User: The target is a MazG-like family protein from the Brucella/Ochrobactrum group: MNMNTLRAANFARDQEWNTGSERVSMTFRATELAGEVGEACNVIKKLERERIGLVGSRDTKEHLAEELADTVICTDLIAMDAGIDLDAAIAAKFNATSEKNGLATRLSISPATALPFEATPEMVKAALDIVWEESETHDDLVSRLWRAMAAAALAPTPNGADYG

The starting design is an 87-residue minibinder: MKFIAFFKNKNRVIAVFQIEGDDGEPIAVLIGLIKDDDDDDDDDKYRLMIFFFFPNGQILPLDDDLNKEEYDSKVKVLEKLVEEAKQ

Predicted starting complex, target first:
């Protein structure tokens, strides 16, 4: 699973959860993140307790995985609300830390797309003109939408196109 | 194409898919069909939303207004697409 896929799923689920007139605040998301970090820390403490033979409650690697997953999901929700490209931020920070410490390991980031920063009217029209077949669902409908939009992005603007 | 997520309630049908771009890069695509049910308005309003999420963090939104017949038709197609993509 890639970070843009997590972002898309987070966006979709946020629409499912936040149907009211007010959006969940950044403070609310930060509180949730802190809670999940706290739960992960509690699990780690219990695993260490077991490793060194202290008496007390135990926990599992499976529970740790759940709490760590929650921290990643919550972190991406915060980045989403802030308009942050989290993949780029992670790679930049990872690589800066490697360089500072004289280490060779680097994270690669995805190259920039050839597309405009915003969809042009031609791109929007090309995608929206795609016909959706009711009686026969095209396996590649989503790919057709993408290709139509991408092709319109590469087409030169006609000289006769006057937007007034 | 990979199925990622699907949600449906009274007012919204939302599906998320992953496709491959021309260079094999993963692109996430969210398709949303929205029904706006407003008691102060005589007619319901229907919308199509499409978001492309690129690996570099770029997001390209598209939307369009729909009439009821277009909305109903697109919901059927989207649900069938989700079922096929799960296989």
């Amino acid at each position: 699973m890639n970070m843009n896929t997590l972002r898309a799923a987070n966006f979709a689920r946020d629409q499912e959860w936040n149907t009211g007139s007010e959006r969940v605040s950044m403070t609310f998301r930060a509180t949730e993140l802190a809670g999940e970090v706290g739960e992960a820390c509690n699990v780690i403490k219990k695993l260490e307790r077991e490793r060194i033979g202290l008496v007390g409650s135990r926990d599992t690697k499976e529970h740790l995985a759940e709490e760590l997953a929650d921290t990643v999901i919550c972190t991406d929700l915060i980045a989403m609300d802030a308009g942050i490209d989290l993949d780029a931020a992670i790679a930049a920070k990872f690589n800066a830390t490697s360089e500072k410490n004289g280490l060779a390991t680097r994270l690669s980031i995805s190259p920039a797309t050839a597309l405009p920063f915003e969809a042009t009217p031609e791109m929007v029209k090309a995608a929206l003109d795609i016909v959706w077949e009711e009686s026969e669902t095209h396996d590649d409908l989503v790919s057709r939408l993408w290709r139509a939009m991408a092709a319109a992005a590469l087409a030169p603007t006609p000289n006769g196109a006057d937007y007034g | 194409m990979k199925f990622i997520a699907f949600f449906k309630n009274k007012n919204r049908v939302i599906a998320v898919f992953q496709i491959e771009g021309d260079d094999g890069e993963p692109i996430a695509v969210l398709i949303g069909l929205i029904k706006d049910d407003d008691d102060d308005d005589d007619d319901d309003k229907y919308r199509l939303m499409i978001f492309f999420f690129f690996p570099n963090g770029q997001i390209l939104p598209l939307d369009d207004d729909l009439n009821k017949e277009e909305y109903d038709s697109k919901v059927k197609v989207l649900e069938k697409l989700v079922e096929e993509a799960k296989q």

How does it sit?

Advisor: It lays a five-stranded sheet against target helices. Binder Val16, Gln18 and Phe53 meet the target's N-terminal region, while binder Ile19, Ile50 and Phe52 cover a hydrophobic patch around target Leu145 and Trp146. A binder helix rests against target Trp132. All structures and binding outcomes here are computed predictions, not measurements.

User: What happens with the binder replacements V16L and E84S?

Advisor: Val16 touches target Ala8, and Glu84 meets target Thr137 near the like-charged Asp139. The calculation strongly disfavors the pair and finds no reliable pose. Leucine may be too bulky here, though either replacement could be responsible.

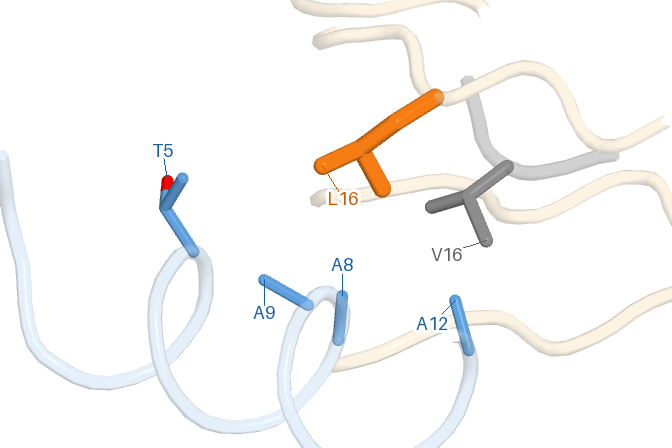
V16L near target Thr5, Ala8 and Ala12, with the old side chain gray, the new one orange and target residues blue. Throughout, dashed lines are the polar contacts of just the one model drawn; the discussion ignores those that don't recur across predictions.

User: And F54L with L62I?

Advisor: Phe54 lies against target Thr113, Leu115 and Trp146, and Leu62 against target Val124 and Met149. This round is predicted to improve binding and becomes the template, the best design so far. Leu54 retains only Trp146, while Ile62 adds target Leu128. Isoleucine's branching may fit better, but its contribution isn't isolated.

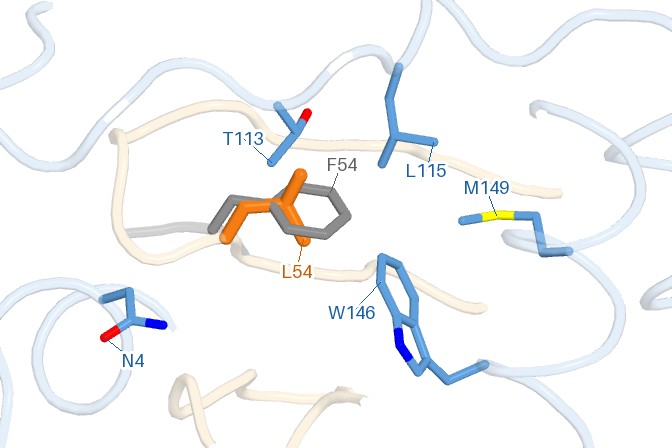
F54L beside target Thr113, Leu115 and Trp146.

User: How about V16F, Q18N and D64S?

Advisor: Val16 contacts target Ala8, Gln18 hydrogen-bonds to target Thr5, and Asp64 touches target Leu128. Predicted binding is greatly impaired. Phe16 and Ser64 keep those partners, but Asn18 loses its bond, and binder Pro26 loses a backbone hydrogen bond to target Asn4. A bulky ring and a shorter amide may loosen this region.

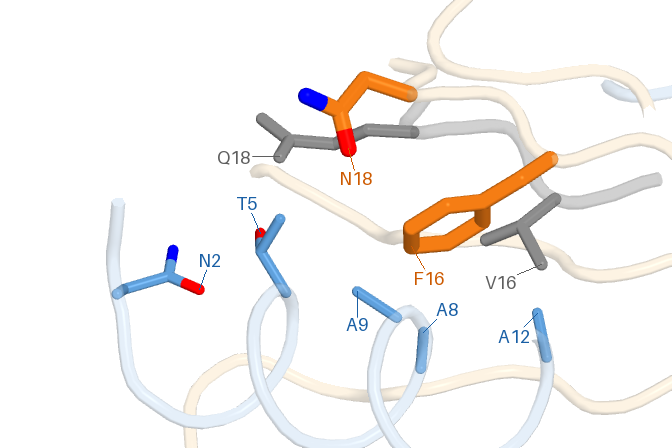
V16F and Q18N near target Thr5 and Ala8.

User: What do I14V and K80L do?

Advisor: In the template, Ile14 touches target Gln15, and Lys80 hydrogen-bonds to target Glu134's backbone. The combination is heavily disfavored by the calculation, leaving its placement uncertain. Valine's shorter reach and leucine's inability to make that bond could both matter.

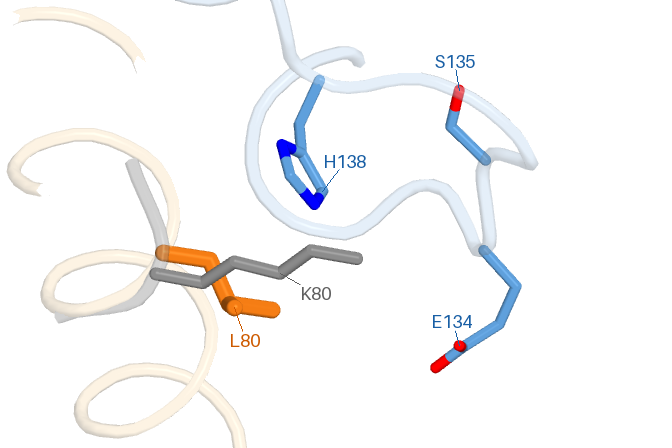
K80L beside target Glu134, Ser135 and His138.

User: What about F7M with F53A?

Advisor: Phe7 meets target Glu16, while Phe53 covers target Arg7 and Ala8 and makes a backbone hydrogen bond to target Asn4. These replacements are predicted to impair binding severely. No dependable pose emerges, perhaps because alanine leaves the ring's space empty.

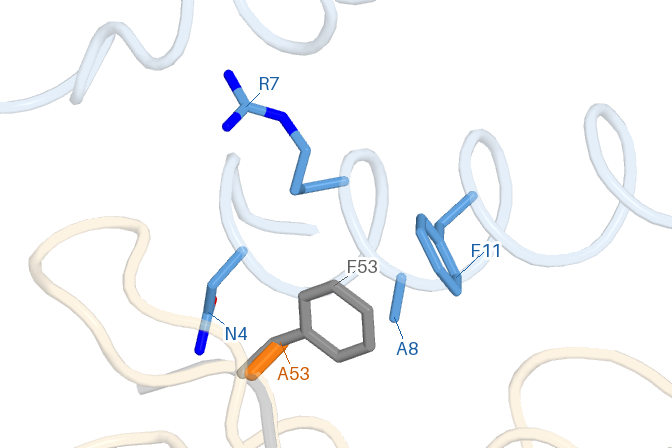
F53A among target Asn4, Arg7, Ala8 and Phe11.

User: And G21A, D22N and I50T?

Advisor: Gly21 and Asp22 only graze target Trp146 and Arg147, respectively, while Ile50 rests on target Leu145. The calculation strongly disfavors this round and cannot place the binder reliably. Threonine's hydroxyl may suit the hydrophobic patch poorly.

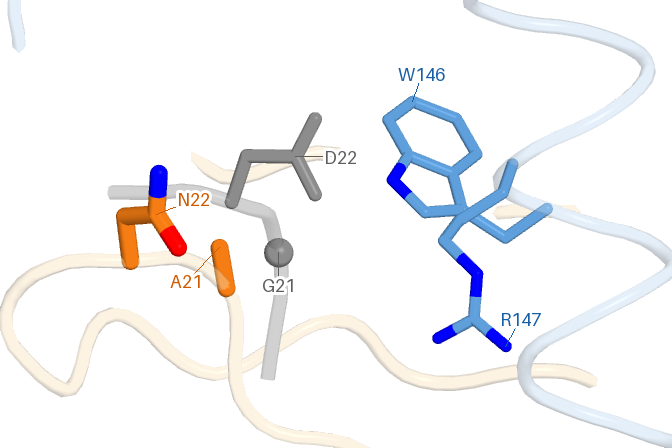
D22N and G21A, overlaid on the template's pose, near target Trp146 and Arg147.

User: How do F7L and F52L fare?

Advisor: Phe7 touches target Glu16, and Phe52 spans target Leu145, Trp146 and Met149. Modelled binding is sharply impaired, with no settled arrangement. Leucine may not bridge those three residues as the ring does, though position 7 could also contribute.

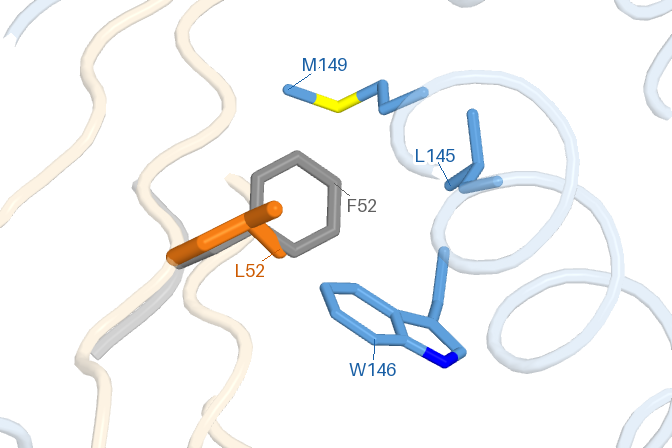
F52L against target Leu145, Trp146 and Met149.

User: What comes of R12L, I19T and D63G?

Advisor: Arg12 hydrogen-bonds to target Gln15, Ile19 contacts target Val142 and Trp146, and Asp63 brushes target Leu128. Together they are strongly disfavored by the calculation, and the pose is unresolved. Plausible costs are a lost hydrogen bond, less hydrophobic coverage and a floppier strand.

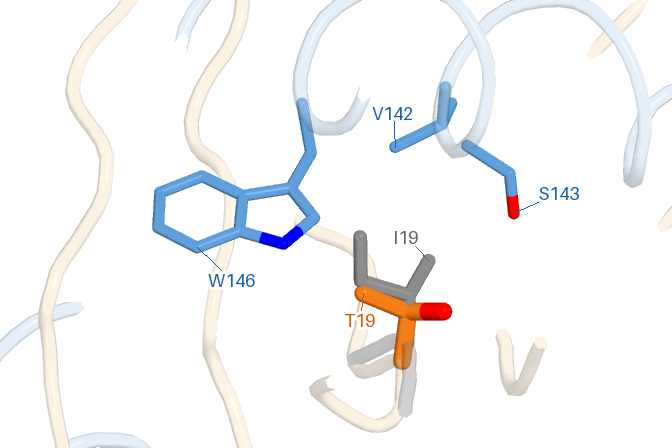
I19T, overlaid on the template's pose, near target Val142, Ser143 and Trp146.

User: And F53Y with L60I?

Advisor: Phe53 engages target Asn4, Arg7 and Ala8, and Leu60 touches target Glu118 and Met149. The calculation favors the pair, making this the template. Tyr53 keeps its contacts and adds packing against Asn4. Ile60 trades Glu118 for target Leu115, Ala119 and Met123, more hydrophobic company. Either change could explain the gain.

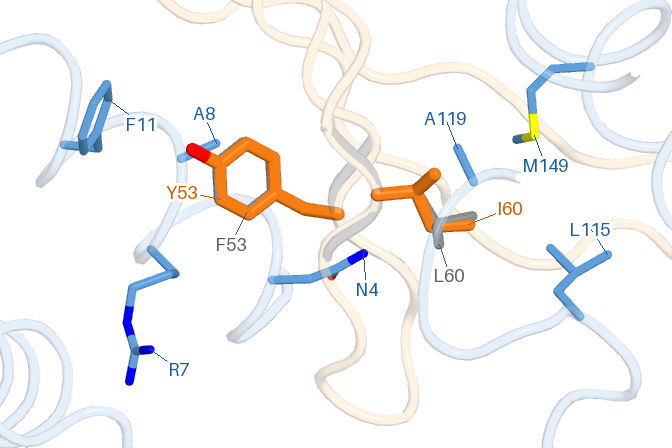
L60I and F53Y with target Asn4, Arg7, Leu115, Ala119 and Met149.

User: What about R12K, Q18E and I60L?

Advisor: Arg12 now only skims target Gln15, Gln18 bonds to target Thr5, and Ile60 occupies the patch just described. Predicted binding is essentially unchanged, so the template stays. Lys12 hydrogen-bonds to Gln15, and Glu18 to target Asn2 and Thr5, while Leu60 resumes its earlier contacts. Added bonds may offset lost packing.

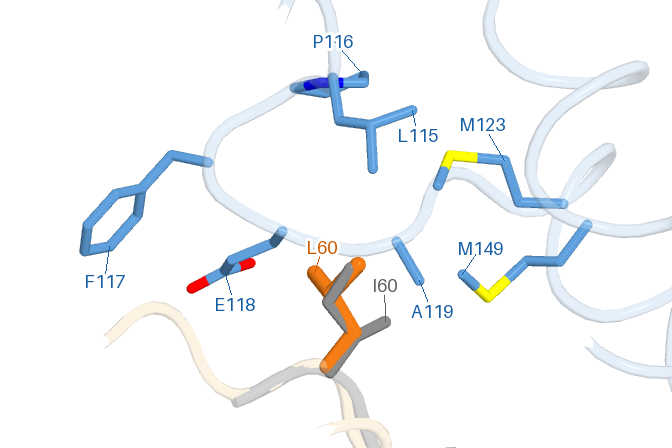
I60L among target Leu115, Glu118, Ala119, Met123 and Met149.

User: How do V29Q and G57Y do?

Advisor: Val29 sits against target Val142, and Gly57 lightly touches target Asp85. This round is predicted to impair binding greatly and yields no trustworthy pose. Glutamine may bring unwelcome polarity, or tyrosine may not fit in glycine's place.

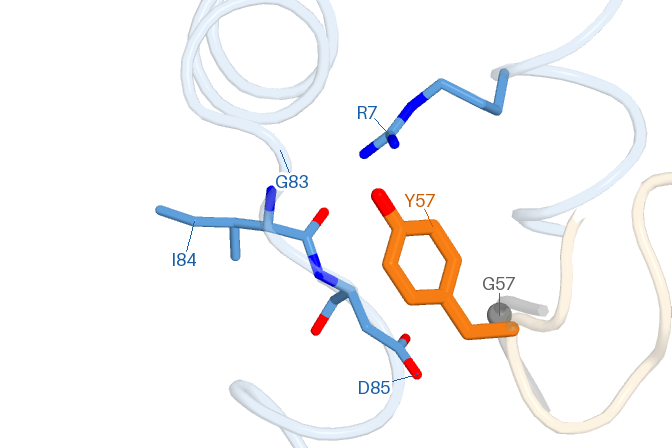
G57Y, overlaid on the template's pose, near target Arg7 and Asp85.

User: And Q18G with V77E?

Advisor: Gln18 hydrogen-bonds to target Thr5, and Val77 leans on target Trp132. The calculation heavily disfavors the pair, with no clear docking. Glycine cannot supply the side-chain bond, and burying a charge against tryptophan is probably costly.

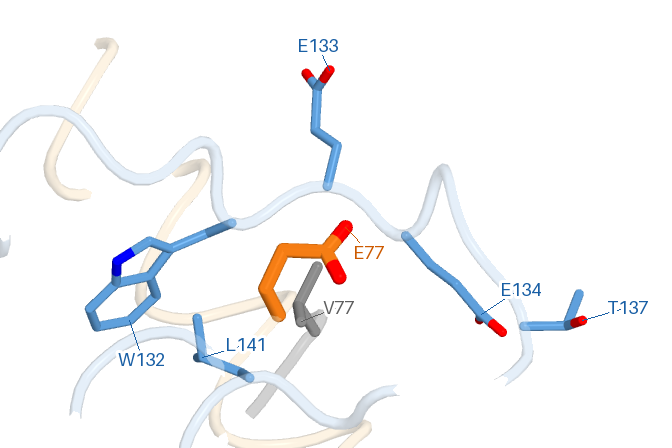
V77E near target Trp132, Glu133 and Glu134.

User: What happens with I31L and K74D?

Advisor: Ile31 and Lys74 both contact target Trp132. Computed binding is badly impaired, and the binder's position is uncertain. Altered branching, or losing lysine's long hydrocarbon stem, may spoil the fit around that ring.

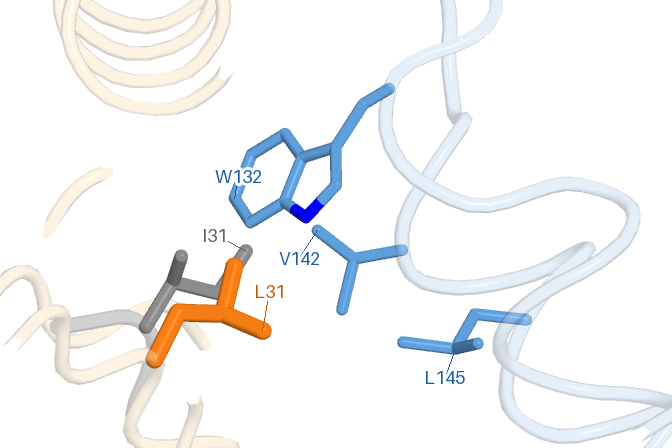
I31L beside target Trp132, Val142 and Leu145.

User: How about R12K, D63N and S73K?

Advisor: Arg12 grazes target Gln15, Asp63 grazes target Leu128, and Ser73 has no consistent partner. Favored by the calculation, this set becomes the template. Lys12 hydrogen-bonds to Gln15, Asn63 stays marginal, and Lys73 reaches target Glu133, where opposite charges may help. No replacement earns the credit alone.

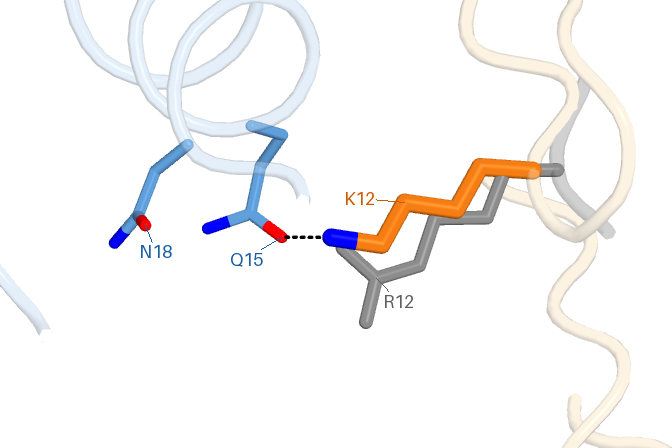
R12K beside target Gln15 and Asn18.

User: And I14K, P61L and D64S?

Advisor: Ile14 covers target Ala12 and Gln15, Pro61 brushes target Ala119, and Asp64 meets target Leu128. The round is predicted to impair binding greatly. Leu61 and Ser64 keep those contacts, but Lys14 has no stable partner, and binder Lys12 loses its hydrogen bond. Lost hydrophobic packing at position 14 is a plausible cause.

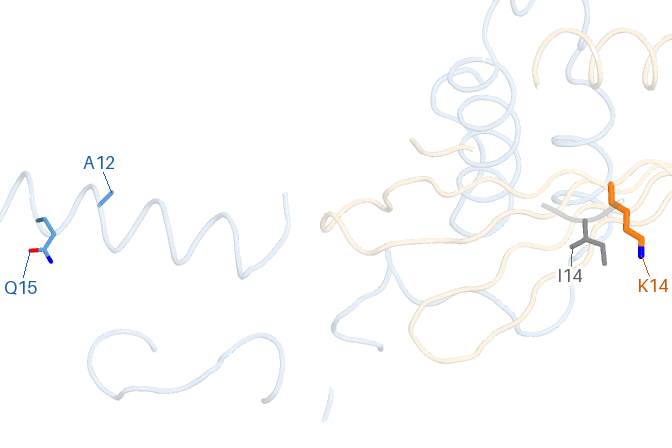
I14K beside target Ala12 and Gln15.

User: Which design is best overall?

Advisor: The template carrying R12K, F53Y, F54L, L60I, L62I, D63N and S73K, predicted to bind far better than the start: MKFIAFFKNKNKVIAVFQIEGDDGEPIAVLIGLIKDDDDDDDDDKYRLMIFFYLPNGQIIPINDDLNKEEYDKKVKVLEKLVEEAKQ

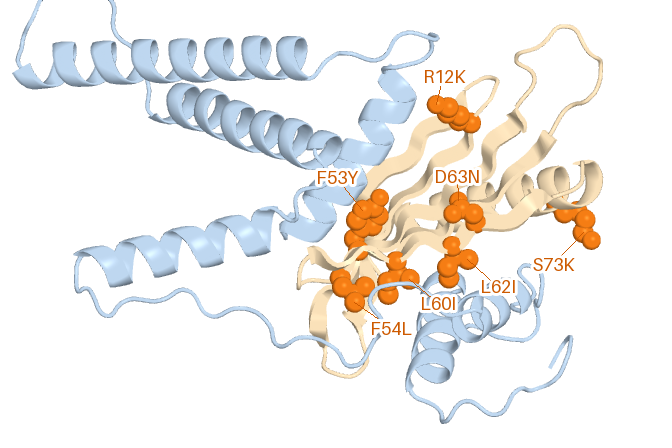
The final complex, with the target pale blue, the binder pale orange and changed side chains as orange spheres.

User: What does this target want from a binder?

Advisor: The predictions favor a hydrophobic sheet face with polar edges, although grouped replacements make each position's role an inference. On the binder, that means aliphatic Ile19, Val29 and Ile50 with aromatic Phe52 against the target's Val142 to Met149 stretch. Binder Ile31, Lys74 and Val77 surround target Trp132, while branched Ile60 and Ile62 extend the nonpolar coverage.

Along the target's N-terminal helix, they favor an aromatic ring at binder position 53, compact valine at 16, isoleucine at 14 and a hydrogen-bonding side chain of glutamine's length at 18. Binder lysines at 12 and 73 suit the polar edges.

They argue against adding polarity to the hydrophobic contacts, removing the rings at binder positions 7, 52 and 53, or enlarging position 16.